The target is a DUF3052 domain-containing protein from the Terrabacteria group.

Target sequence: MDASVIKKLQFKSGTKAAVLNAPPGYVDESIPVSESLTGAAGQSLDFVQVFVRNAGDLARVIPEVQKALKHDGLLWISYPKGSSKVKTDLNRDILWKEMEQYHLLGVSLVSIDETWSAMRFRPADKVGSSP

Starting nanobody, numbered sequentially along its chain: QVQLVESGGGMVQPGGSLRLSCAASGFTLDDYVNSWVRRAPGKGPEWVSTIFITGNLISYADSVKGRFTISRDNAKNTLYLQMNSLKPEDTALYYCTAVYMSGDNDPIFPLFYWGQGTQVTVSS

Predicted structure:
């Protein structure tokens, strides 16, 4: 995760963070993030980024993320771009709709690199009521 | 031209009922996530309820749960809020919203549409 990506994802120093299923080289030793949700009981995390390749990945991981991440903590779902060669059943519109079952709304979409995009999700109650 | 127009507000005594409507034009309402948001005098916006694109996924604020019912009539392109057992605390300007993730910029942000609001006043 390089400096431009850190800024796009609103990652701050001192953040309790997890990055799950990342591609090789995305997480390096200089970035203080966990690569698992172990020890994150009671919605203690400020930031989670999850790399998914299909809708089945969401069903496996999002319920566990919701137990670990603070309400309205930073949640980023990274998925393969349509221009990438990674096989997927996800795109922007499908991901946005798939996350509805967790009562989460997409509120930002950024490019990570030539392979991956990331969409930020917030609880519905935080999107419709906040300036 | 995209427009949301709320109606059905008015004055009602505590314990009364009102049904708010929100007519959408220029777009198909069920392609969007739709919400009711209210603004009491001197207060910021307060989320009331959301109906998702998948129309059986619905959420309510704790303060209205069991008293208010959100619904959508896709044939009429209209969102509704049935408000029962109204309280003085429900006095507010009620807005309809529609949200959709659109665009090709980096970053991309969702489009928000808001109506003009309809006033609900609950007093003796």
């Amino acid at each position: 995760m390089d400096a431009s990506v850190i800024k796009k994802l609103q990652f701050k120093s001192g953040t309790k963070a997890a990055v799950l299923n990342a591609p090789p080289g995305y997480v390096d030793e200089s970035i203080p993030v966990s690569e698992s949700l172990t020890g994150a009981a009671g919605q203690s995390l400020d930031f989670v980024q999850v790399f998914v390749r299909n809708a089945g990945d969401l069903a496996r991981v999002i319920p566990e993320v919701q137990k670990a991440l603070k309400h309205d903590g930073l949640l980023w779902i990274s998925y393969p771009k349509g221009s990438s060669k990674v096989k997927t059943d996800l795109n922007r519109d499908i991901l946005w709709k798939e996350m509805e079952q967790y009562h989460l709304l997409g509120v930002s979409l950024v490019s990570i690199d030539e392979t991956w995009s990331a969409m930020r999700f917030r609880p519905a109650d935080k999107v419709g009521s906040s300036p | 031209q995209v427009q949301l127009v709320e109606s059905g507000g008015g004055m009602v005594q505590p314990g009364g009922s009102l049904r708010l409507s929100c007519a959408a034009s220029g777009f198909t309402l069920d392609d969007y996530v739709n919400s009711w948001v209210r603004r009491a005098p001197g207060k910021g916006p307060e989320w009331v309820s959301t109906i998702f694109i998948t129309g059986n996924l619905i959420s309510y604020a704790d303060s209205v749960k069991g008293r208010f019912t959100i619904s959508r009539d896709n044939a009429k392109n209209t969102l509704y809020l049935q408000m029962n057992s109204l309280k003085p605390e429900d006095t507010a300007l009620y807005y309809c919203t529609a949200v959709y993730m659109s665009g090709d910029n980096d970053p991309i942000f969702p489009l928000f549409y808001w109506g003009q609001g309809t006033q609900v006043t609950v007093s003796s």

All structures here are computed rather than measured, so read every effect on binding as a prediction.

## Step 1

Problem: The binder takes three substitutions: valine 33 to alanine in CDR1, isoleucine 53 to arginine in CDR2 and valine 99 to tyrosine in CDR3. Val33 rests on target Trp96 and Leu105, Ile53 meets Trp96 and makes a backbone hydrogen bond to target Glu100, and Val99 grazes Trp96. Is the predicted effect on affinity enhancing, neutral or detrimental?

Solution: Enhancing, and this design becomes the incumbent, on which further substitutions are made. Tyr99 lies against target Trp96, Leu105 and Val127 and hydrogen-bonds to the backbone of Gly106. Arg53 adds a salt bridge to target Glu100, while Ala33 retains only Leu105. The tyrosine probably fills space that valine leaves empty, though the three substitutions share the credit.

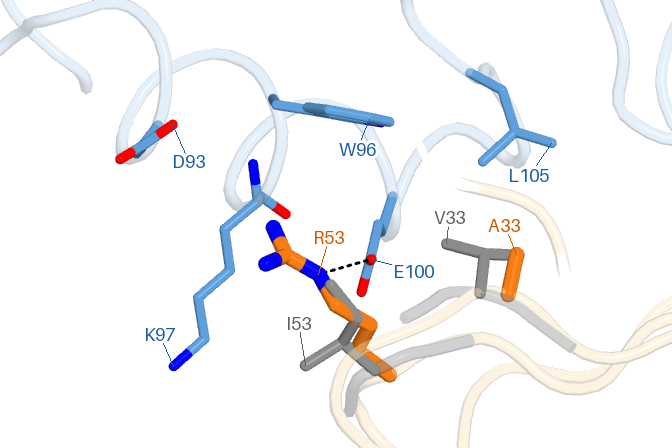
Isoleucine 53 to arginine and valine 33 to alanine, with old side chains gray, new ones orange, and target residues, including Trp96, Glu100 and Leu105, blue. Dashes in these pictures mark polar contacts in a single prediction; the discussion ignores those that don't recur across predictions.

## Step 2

Problem: In CDR2, binder Leu57 lies against Glu100 and Gln101 on a target helix. With leucine 57 to arginine, would the binder be expected to hold the target more firmly?

Solution: No, far less firmly, and the incumbent stays. No reliable bound arrangement emerges. Despite the nearby glutamate, this spot seems to suit compact, nonpolar packing better than a long, charged side chain.

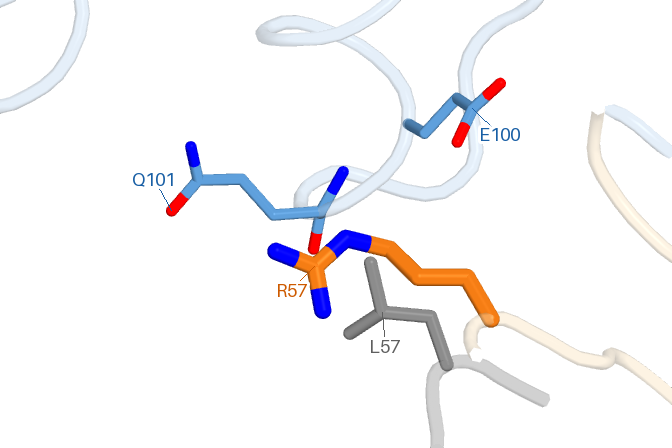
Leucine 57 to arginine, beside target Glu100 and Gln101.

## Step 3

Problem: In the incumbent's CDR3, Tyr100 only brushes target Trp96. Is predicted binding preserved, improved or reduced following tyrosine 100 to arginine?

Solution: Improved, and the substitution is carried forward. Arg100 settles against target Trp96, and binder Val37 regains a contact with target Gly128 lost in step 1. Arginine's flexibility and the attraction between a cation and an aromatic ring may both help.

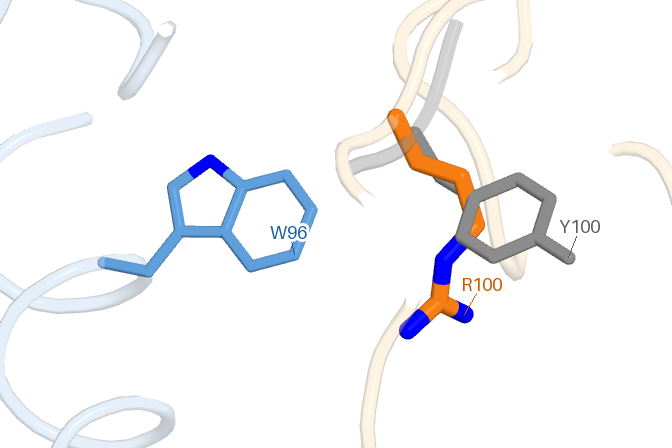
Tyrosine 100 to arginine, beside target Trp96.

## Step 4

Problem: Binder Thr50 in CDR2 touches target Ala124, and binder Arg100 touches Trp96. Asp104 in CDR3 forms a salt bridge with target Arg92, close to the like-charged Asp93. Classify the predicted effect of threonine 50 to glutamine, arginine 100 to lysine and aspartate 104 to arginine: enhancing, neutral or detrimental?

Solution: Strongly detrimental, so none is kept. The binder cannot be placed with confidence. Reversing the charge that faces target Arg92 is a plausible cause, but it is not tested alone.

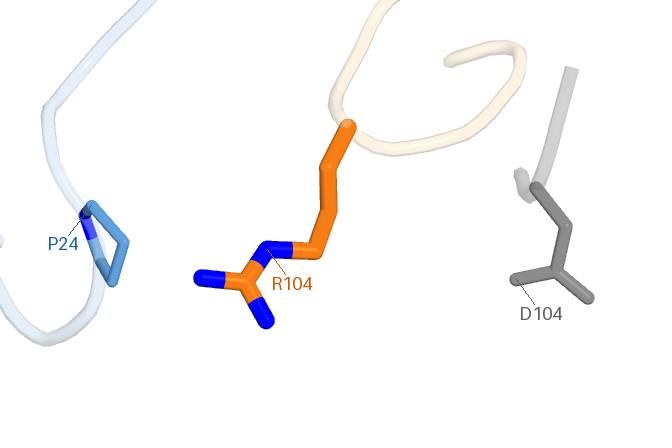
Aspartate 104 to arginine, with target Pro24 and the old binder overlaid on the new pose.

## Step 5

Problem: Consider threonine 50 to phenylalanine, arginine 53 to lysine and aspartate 104 to lysine. The old residues respectively touch target Ala124, bond through the backbone to Glu100 and pair with Arg92. Would the modelled binder grip more firmly?

Solution: No, much less firmly, and the incumbent stands. Again there is no dependable pose. Lysine at 104 may repel target Arg92, and a ring at 50 may crowd Ala124.

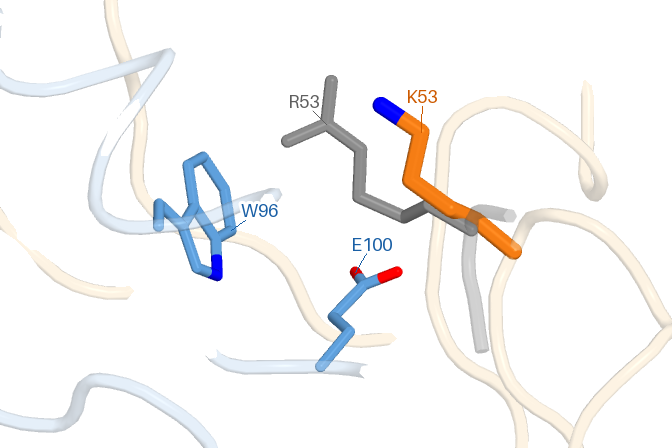
Arginine 53 to lysine, with target Trp96 and Glu100.

## Step 6

Problem: Binder Arg53 and Thr54 both hydrogen-bond to target Glu100 through their backbones, and Thr54 adds a side-chain bond. Following arginine 53 to tryptophan and threonine 54 to phenylalanine, is computed binding preserved, improved or reduced?

Solution: Reduced, so both are dropped. The binder shifts, bringing Trp53 against target Arg92, Asp93 and Trp96, and Phe54 against Asp93. Binder Ala33, Val37 and Trp47 lose their contacts with target Leu105, Gly128 and Asp125. Accommodating the rings appears to cost packing elsewhere.

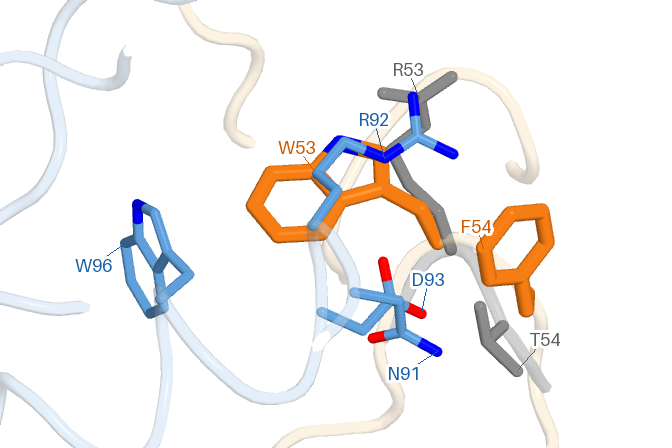
Arginine 53 to tryptophan and threonine 54 to phenylalanine near target Arg92, Asp93 and Trp96, with the old binder overlaid on the new pose.

## Step 7

Problem: In CDR2, Thr50 meets target Ala124, the Arg53 backbone bonds to target Glu100, and Ser59 rests on target His103. Are threonine 50 to serine, arginine 53 to glycine and serine 59 to glycine together predicted to be enhancing, neutral or detrimental?

Solution: Severely detrimental, leaving the incumbent in place. No convincing complex forms. Trimming these side chains probably removes packing, and the glycines may loosen the loop.

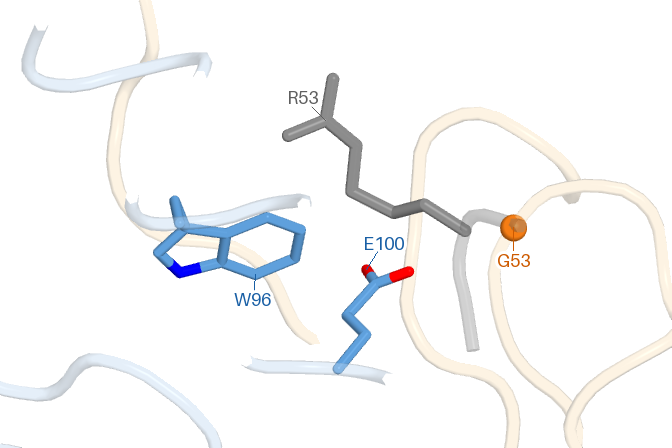
Arginine 53 to glycine, with target Trp96 and Glu100.

## Step 8

Problem: Ser35 in CDR1 skims target Gly128, while binder Tyr99 contacts target Leu105 and Val127 and bonds to the Gly106 backbone. Given serine 35 to arginine and tyrosine 99 to asparagine, would the predicted hold be firmer?

Solution: No, far weaker, and neither is retained. The binder's position becomes uncertain. Asparagine likely cannot span the nonpolar patch that tyrosine covers, and arginine may be too large for position 35.

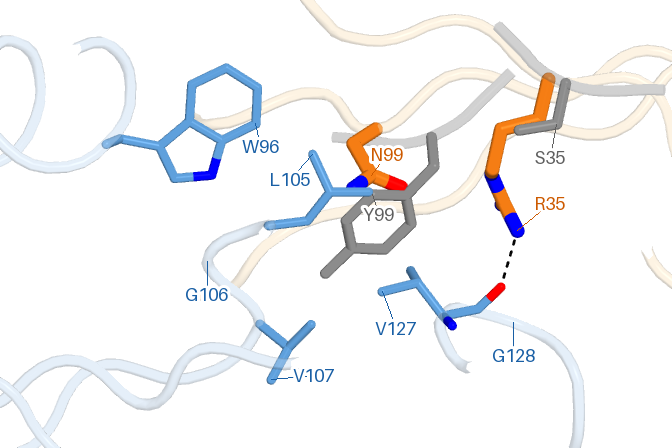
Tyrosine 99 to asparagine and serine 35 to arginine, with target Leu105, Gly106, Val127 and Gly128.

## Step 9

Problem: Binder Thr54 hydrogen-bonds to target Glu100 through both backbone and side chain. Is modelled binding preserved, improved or reduced following threonine 54 to histidine?

Solution: Reduced, so threonine stays. His54 loses both bonds and only grazes target Lys97. A small hydroxyl-bearing residue apparently fits beside the glutamate better than a ring does.

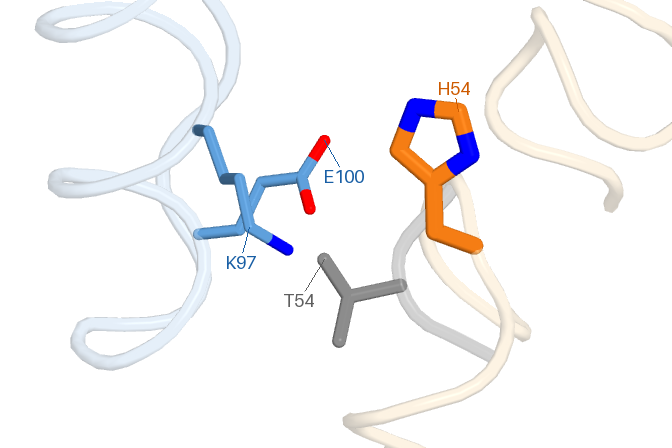
Threonine 54 to histidine, beside target Lys97 and Glu100.

## Step 10

Problem: Phe52 in CDR2 nestles among target Glu100, His103, Leu105 and Ala124, while binder Arg53 and Thr54 bond to Glu100. Classify the computed effect of phenylalanine 52 to serine, arginine 53 to asparagine and threonine 54 to tyrosine: enhancing, neutral or detrimental?

Solution: Highly detrimental, and all three are discarded. No trustworthy pose remains. Losing the well-surrounded ring at 52 may matter, as may placing another ring at 54.

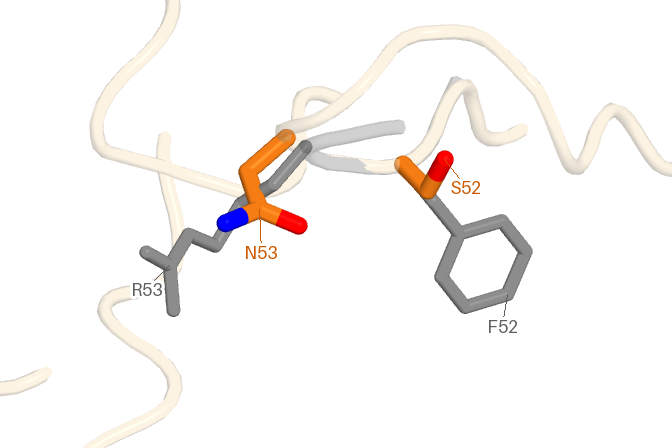
Phenylalanine 52 to serine and arginine 53 to asparagine, with the old binder overlaid on the new pose.

## Step 11

Problem: Binder Phe52 sits among target Glu100, His103, Leu105 and Ala124, and Met101 in CDR3 lies along the target strand at Gly106, Val107 and Ser108. With phenylalanine 52 to tyrosine and methionine 101 to leucine, would the binder be expected to hold more firmly?

Solution: Yes, more firmly, making this the incumbent. Tyr52 keeps the ring's contacts and adds a hydrogen bond to target His103. Leu101 retains target Gly106 and Val107 and trades Ser108 for Trp96 and Met119. Binder Ser102 also gains a backbone hydrogen bond to target Arg92. Added polar bonds and more hydrophobic packing could each contribute.

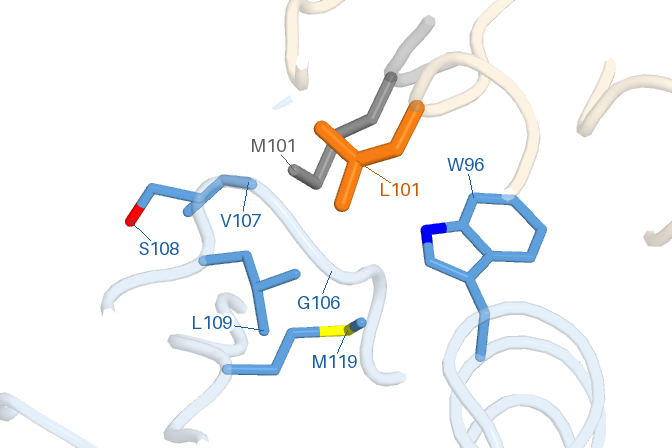
Methionine 101 to leucine, with target Trp96, Gly106, Val107, Ser108 and Met119.

## Step 12

Problem: In CDR2, Thr54 now only brushes target Lys97 and Glu100, Leu57 rests on target Glu100 and Gln101, and Ile58 skims target His103. Is predicted binding preserved, improved or reduced following threonine 54 to serine, leucine 57 to arginine and isoleucine 58 to threonine?

Solution: Reduced, and the incumbent remains. Ser54 and Thr58 make only glancing contacts, and Arg57 takes over leucine's partners without forming a salt bridge. Binder Ser102 loses its bond to target Arg92. Step 2 makes the arginine a suspect, though the local contacts explain little.

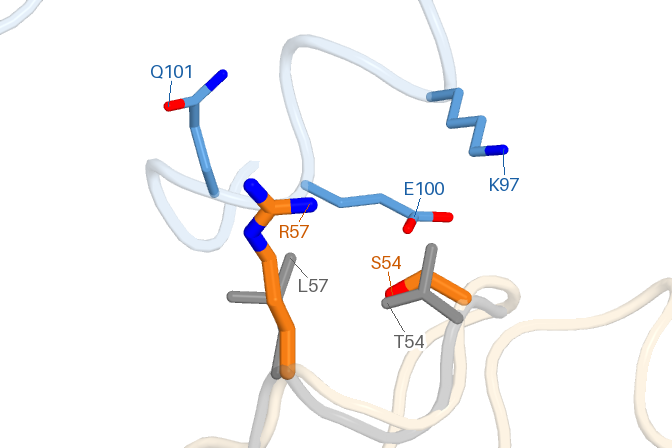
Leucine 57 to arginine and threonine 54 to serine, with target Lys97, Glu100 and Gln101.

## Step 13

Problem: Binder Leu57 contacts target Glu100 and Gln101, Ser59 contacts target His103, and Ile108 in CDR3 contacts target Arg92 and Leu109. Is the modelled effect of leucine 57 to glutamate, serine 59 to leucine and isoleucine 108 to tyrosine enhancing, neutral or detrimental?

Solution: Strongly detrimental, so nothing carries forward. The binder finds no well-defined placement. Glutamate may repel target Glu100, and the two larger side chains may not fit.

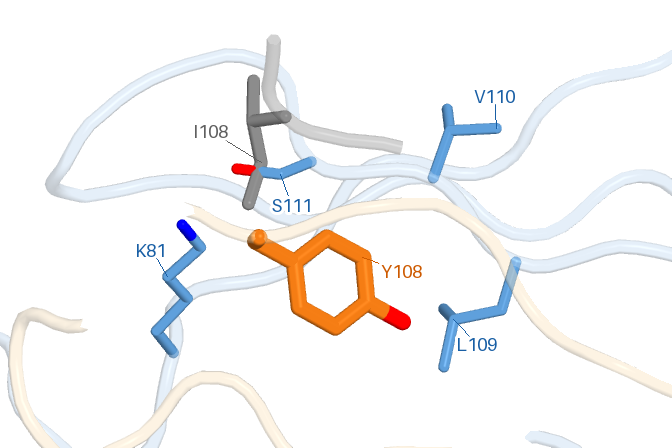
Isoleucine 108 to tyrosine near target Lys81, Leu109, Val110 and Ser111, with the old binder overlaid on the new pose.

## Step 14

Problem: Binder Ala33 touches target Leu105, Tyr99 engages target Trp96, Leu105, Gly106 and Val127, and Asp104 pairs with target Arg92. Would alanine 33 to valine, tyrosine 99 to leucine and aspartate 104 to arginine give a firmer predicted hold?

Solution: No, a much weaker one, and the incumbent is unchanged. Val33 still touches target Leu105, but Leu99 lacks the Trp96 contact and Gly106 bond. Arg104 puts positive charge beside target Arg92, and CDR2 loses contacts with target Ala124 and Glu100. Repulsion and the missing tyrosine probably both contribute.

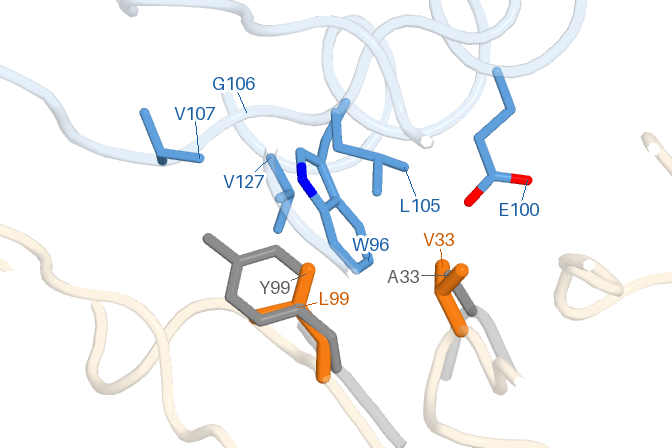
Tyrosine 99 to leucine and alanine 33 to valine, with target Trp96, Leu105, Gly106 and Val127.

## Step 15

Problem: With Tyr52 and Leu101 in the binder, its Leu57 still lies against target Glu100 and Gln101. In this setting, is computed binding preserved, improved or reduced following leucine 57 to arginine alone?

Solution: Greatly reduced, so leucine stays. As in step 2, no credible pose emerges, suggesting that the preference for leucine persists despite the changes elsewhere.

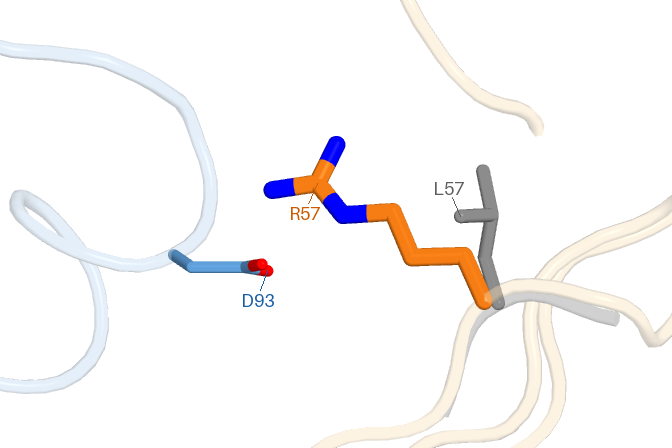
Leucine 57 to arginine, with target Asp93 and the old binder overlaid on the new pose.

## Step 16

Problem: Binder Leu57 leans on target Glu100 and Gln101, while Phe112 in CDR3 just reaches target Val127 and Gly128. Classify the predicted effect of leucine 57 to arginine with phenylalanine 112 to leucine: enhancing, neutral or detrimental?

Solution: Severely detrimental, and both are dropped. Arg57 keeps leucine's partners, but Leu112 has no lasting contact. The binder shifts, losing backbone bonds from its Arg53 and Ser102 to target Glu100 and Arg92. Since the arginine alone does great harm, the part played by Leu112 is unclear.

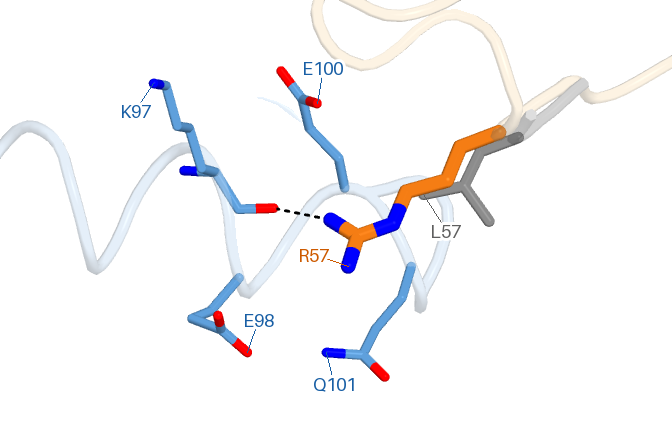
Leucine 57 to arginine, with target Lys97, Glu98, Glu100 and Gln101.

## Step 17

Problem: Binder Tyr52 hydrogen-bonds to target His103. Binder Arg100 rests on target Trp96 and now forms a salt bridge with Asp93, while binder Leu101 meets target Trp96, Gly106, Val107 and Met119. Following tyrosine 52 to phenylalanine, arginine 100 to leucine and leucine 101 to phenylalanine, is predicted binding preserved, improved or reduced?

Solution: Reduced, so the incumbent holds. Phe52 keeps the ring packing without the hydrogen bond, and Leu100 makes no stable contact. Phe101 exchanges target Met119 for Ser108 and Leu109, and binder Ser102 loses its bond to target Arg92. The lost polar interactions are a likely explanation, though no single substitution can be blamed.

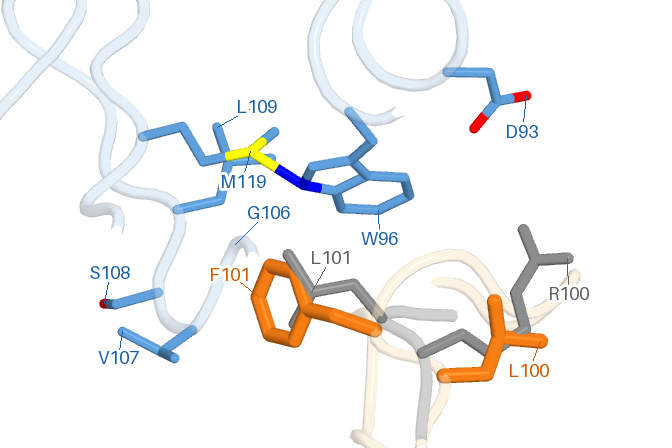
Leucine 101 to phenylalanine and arginine 100 to leucine, with target Asp93, Trp96, Val107 and Met119.

## What the predictions favor

The best design is the incumbent from step 11, which carries Ala33, Tyr52, Arg53, Tyr99, Arg100 and Leu101. It is predicted to bind far better than the starting nanobody, although its modelled interface is only moderately certain.

Final sequence: QVQLVESGGGMVQPGGSLRLSCAASGFTLDDYANSWVRRAPGKGPEWVSTIYRTGNLISYADSVKGRFTISRDNAKNTLYLQMNSLKPEDTALYYCTAYRLSGDNDPIFPLFYWGQGTQVTVSS

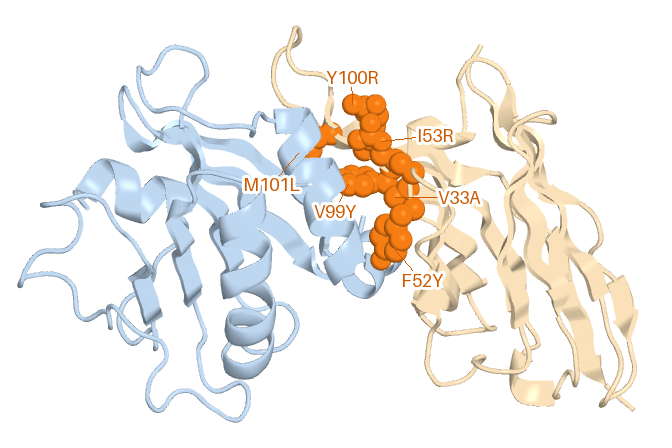
The final complex, with the target pale blue, the binder pale orange and side chains that differ from the start as orange spheres.

The predictions favor a binder that covers target Trp96, Leu105 and the adjoining strand. Tyrosines at binder positions 52 and 99 combine ring packing with hydrogen bonds, supported by leucine at 101 and alanine at 33, though all arrive in grouped substitutions. Framework residues Val37, Pro45 and Trp47 extend the interface to target Gly128, Ser129 and Asp125.

Around this patch, the predictions favor complementary charges: binder Arg53 and Arg100 lie on target Trp96 and pair with Asp93, while binder Asp104 pairs with target Arg92. Single substitutions support arginine over tyrosine at binder position 100, threonine over histidine at 54 and leucine over arginine at 57. The changes to avoid are rings at 54, arginine at 57 and, on evidence from combined substitutions only, positive charge at 104 or loss of the aromatic rings at 52 and 99.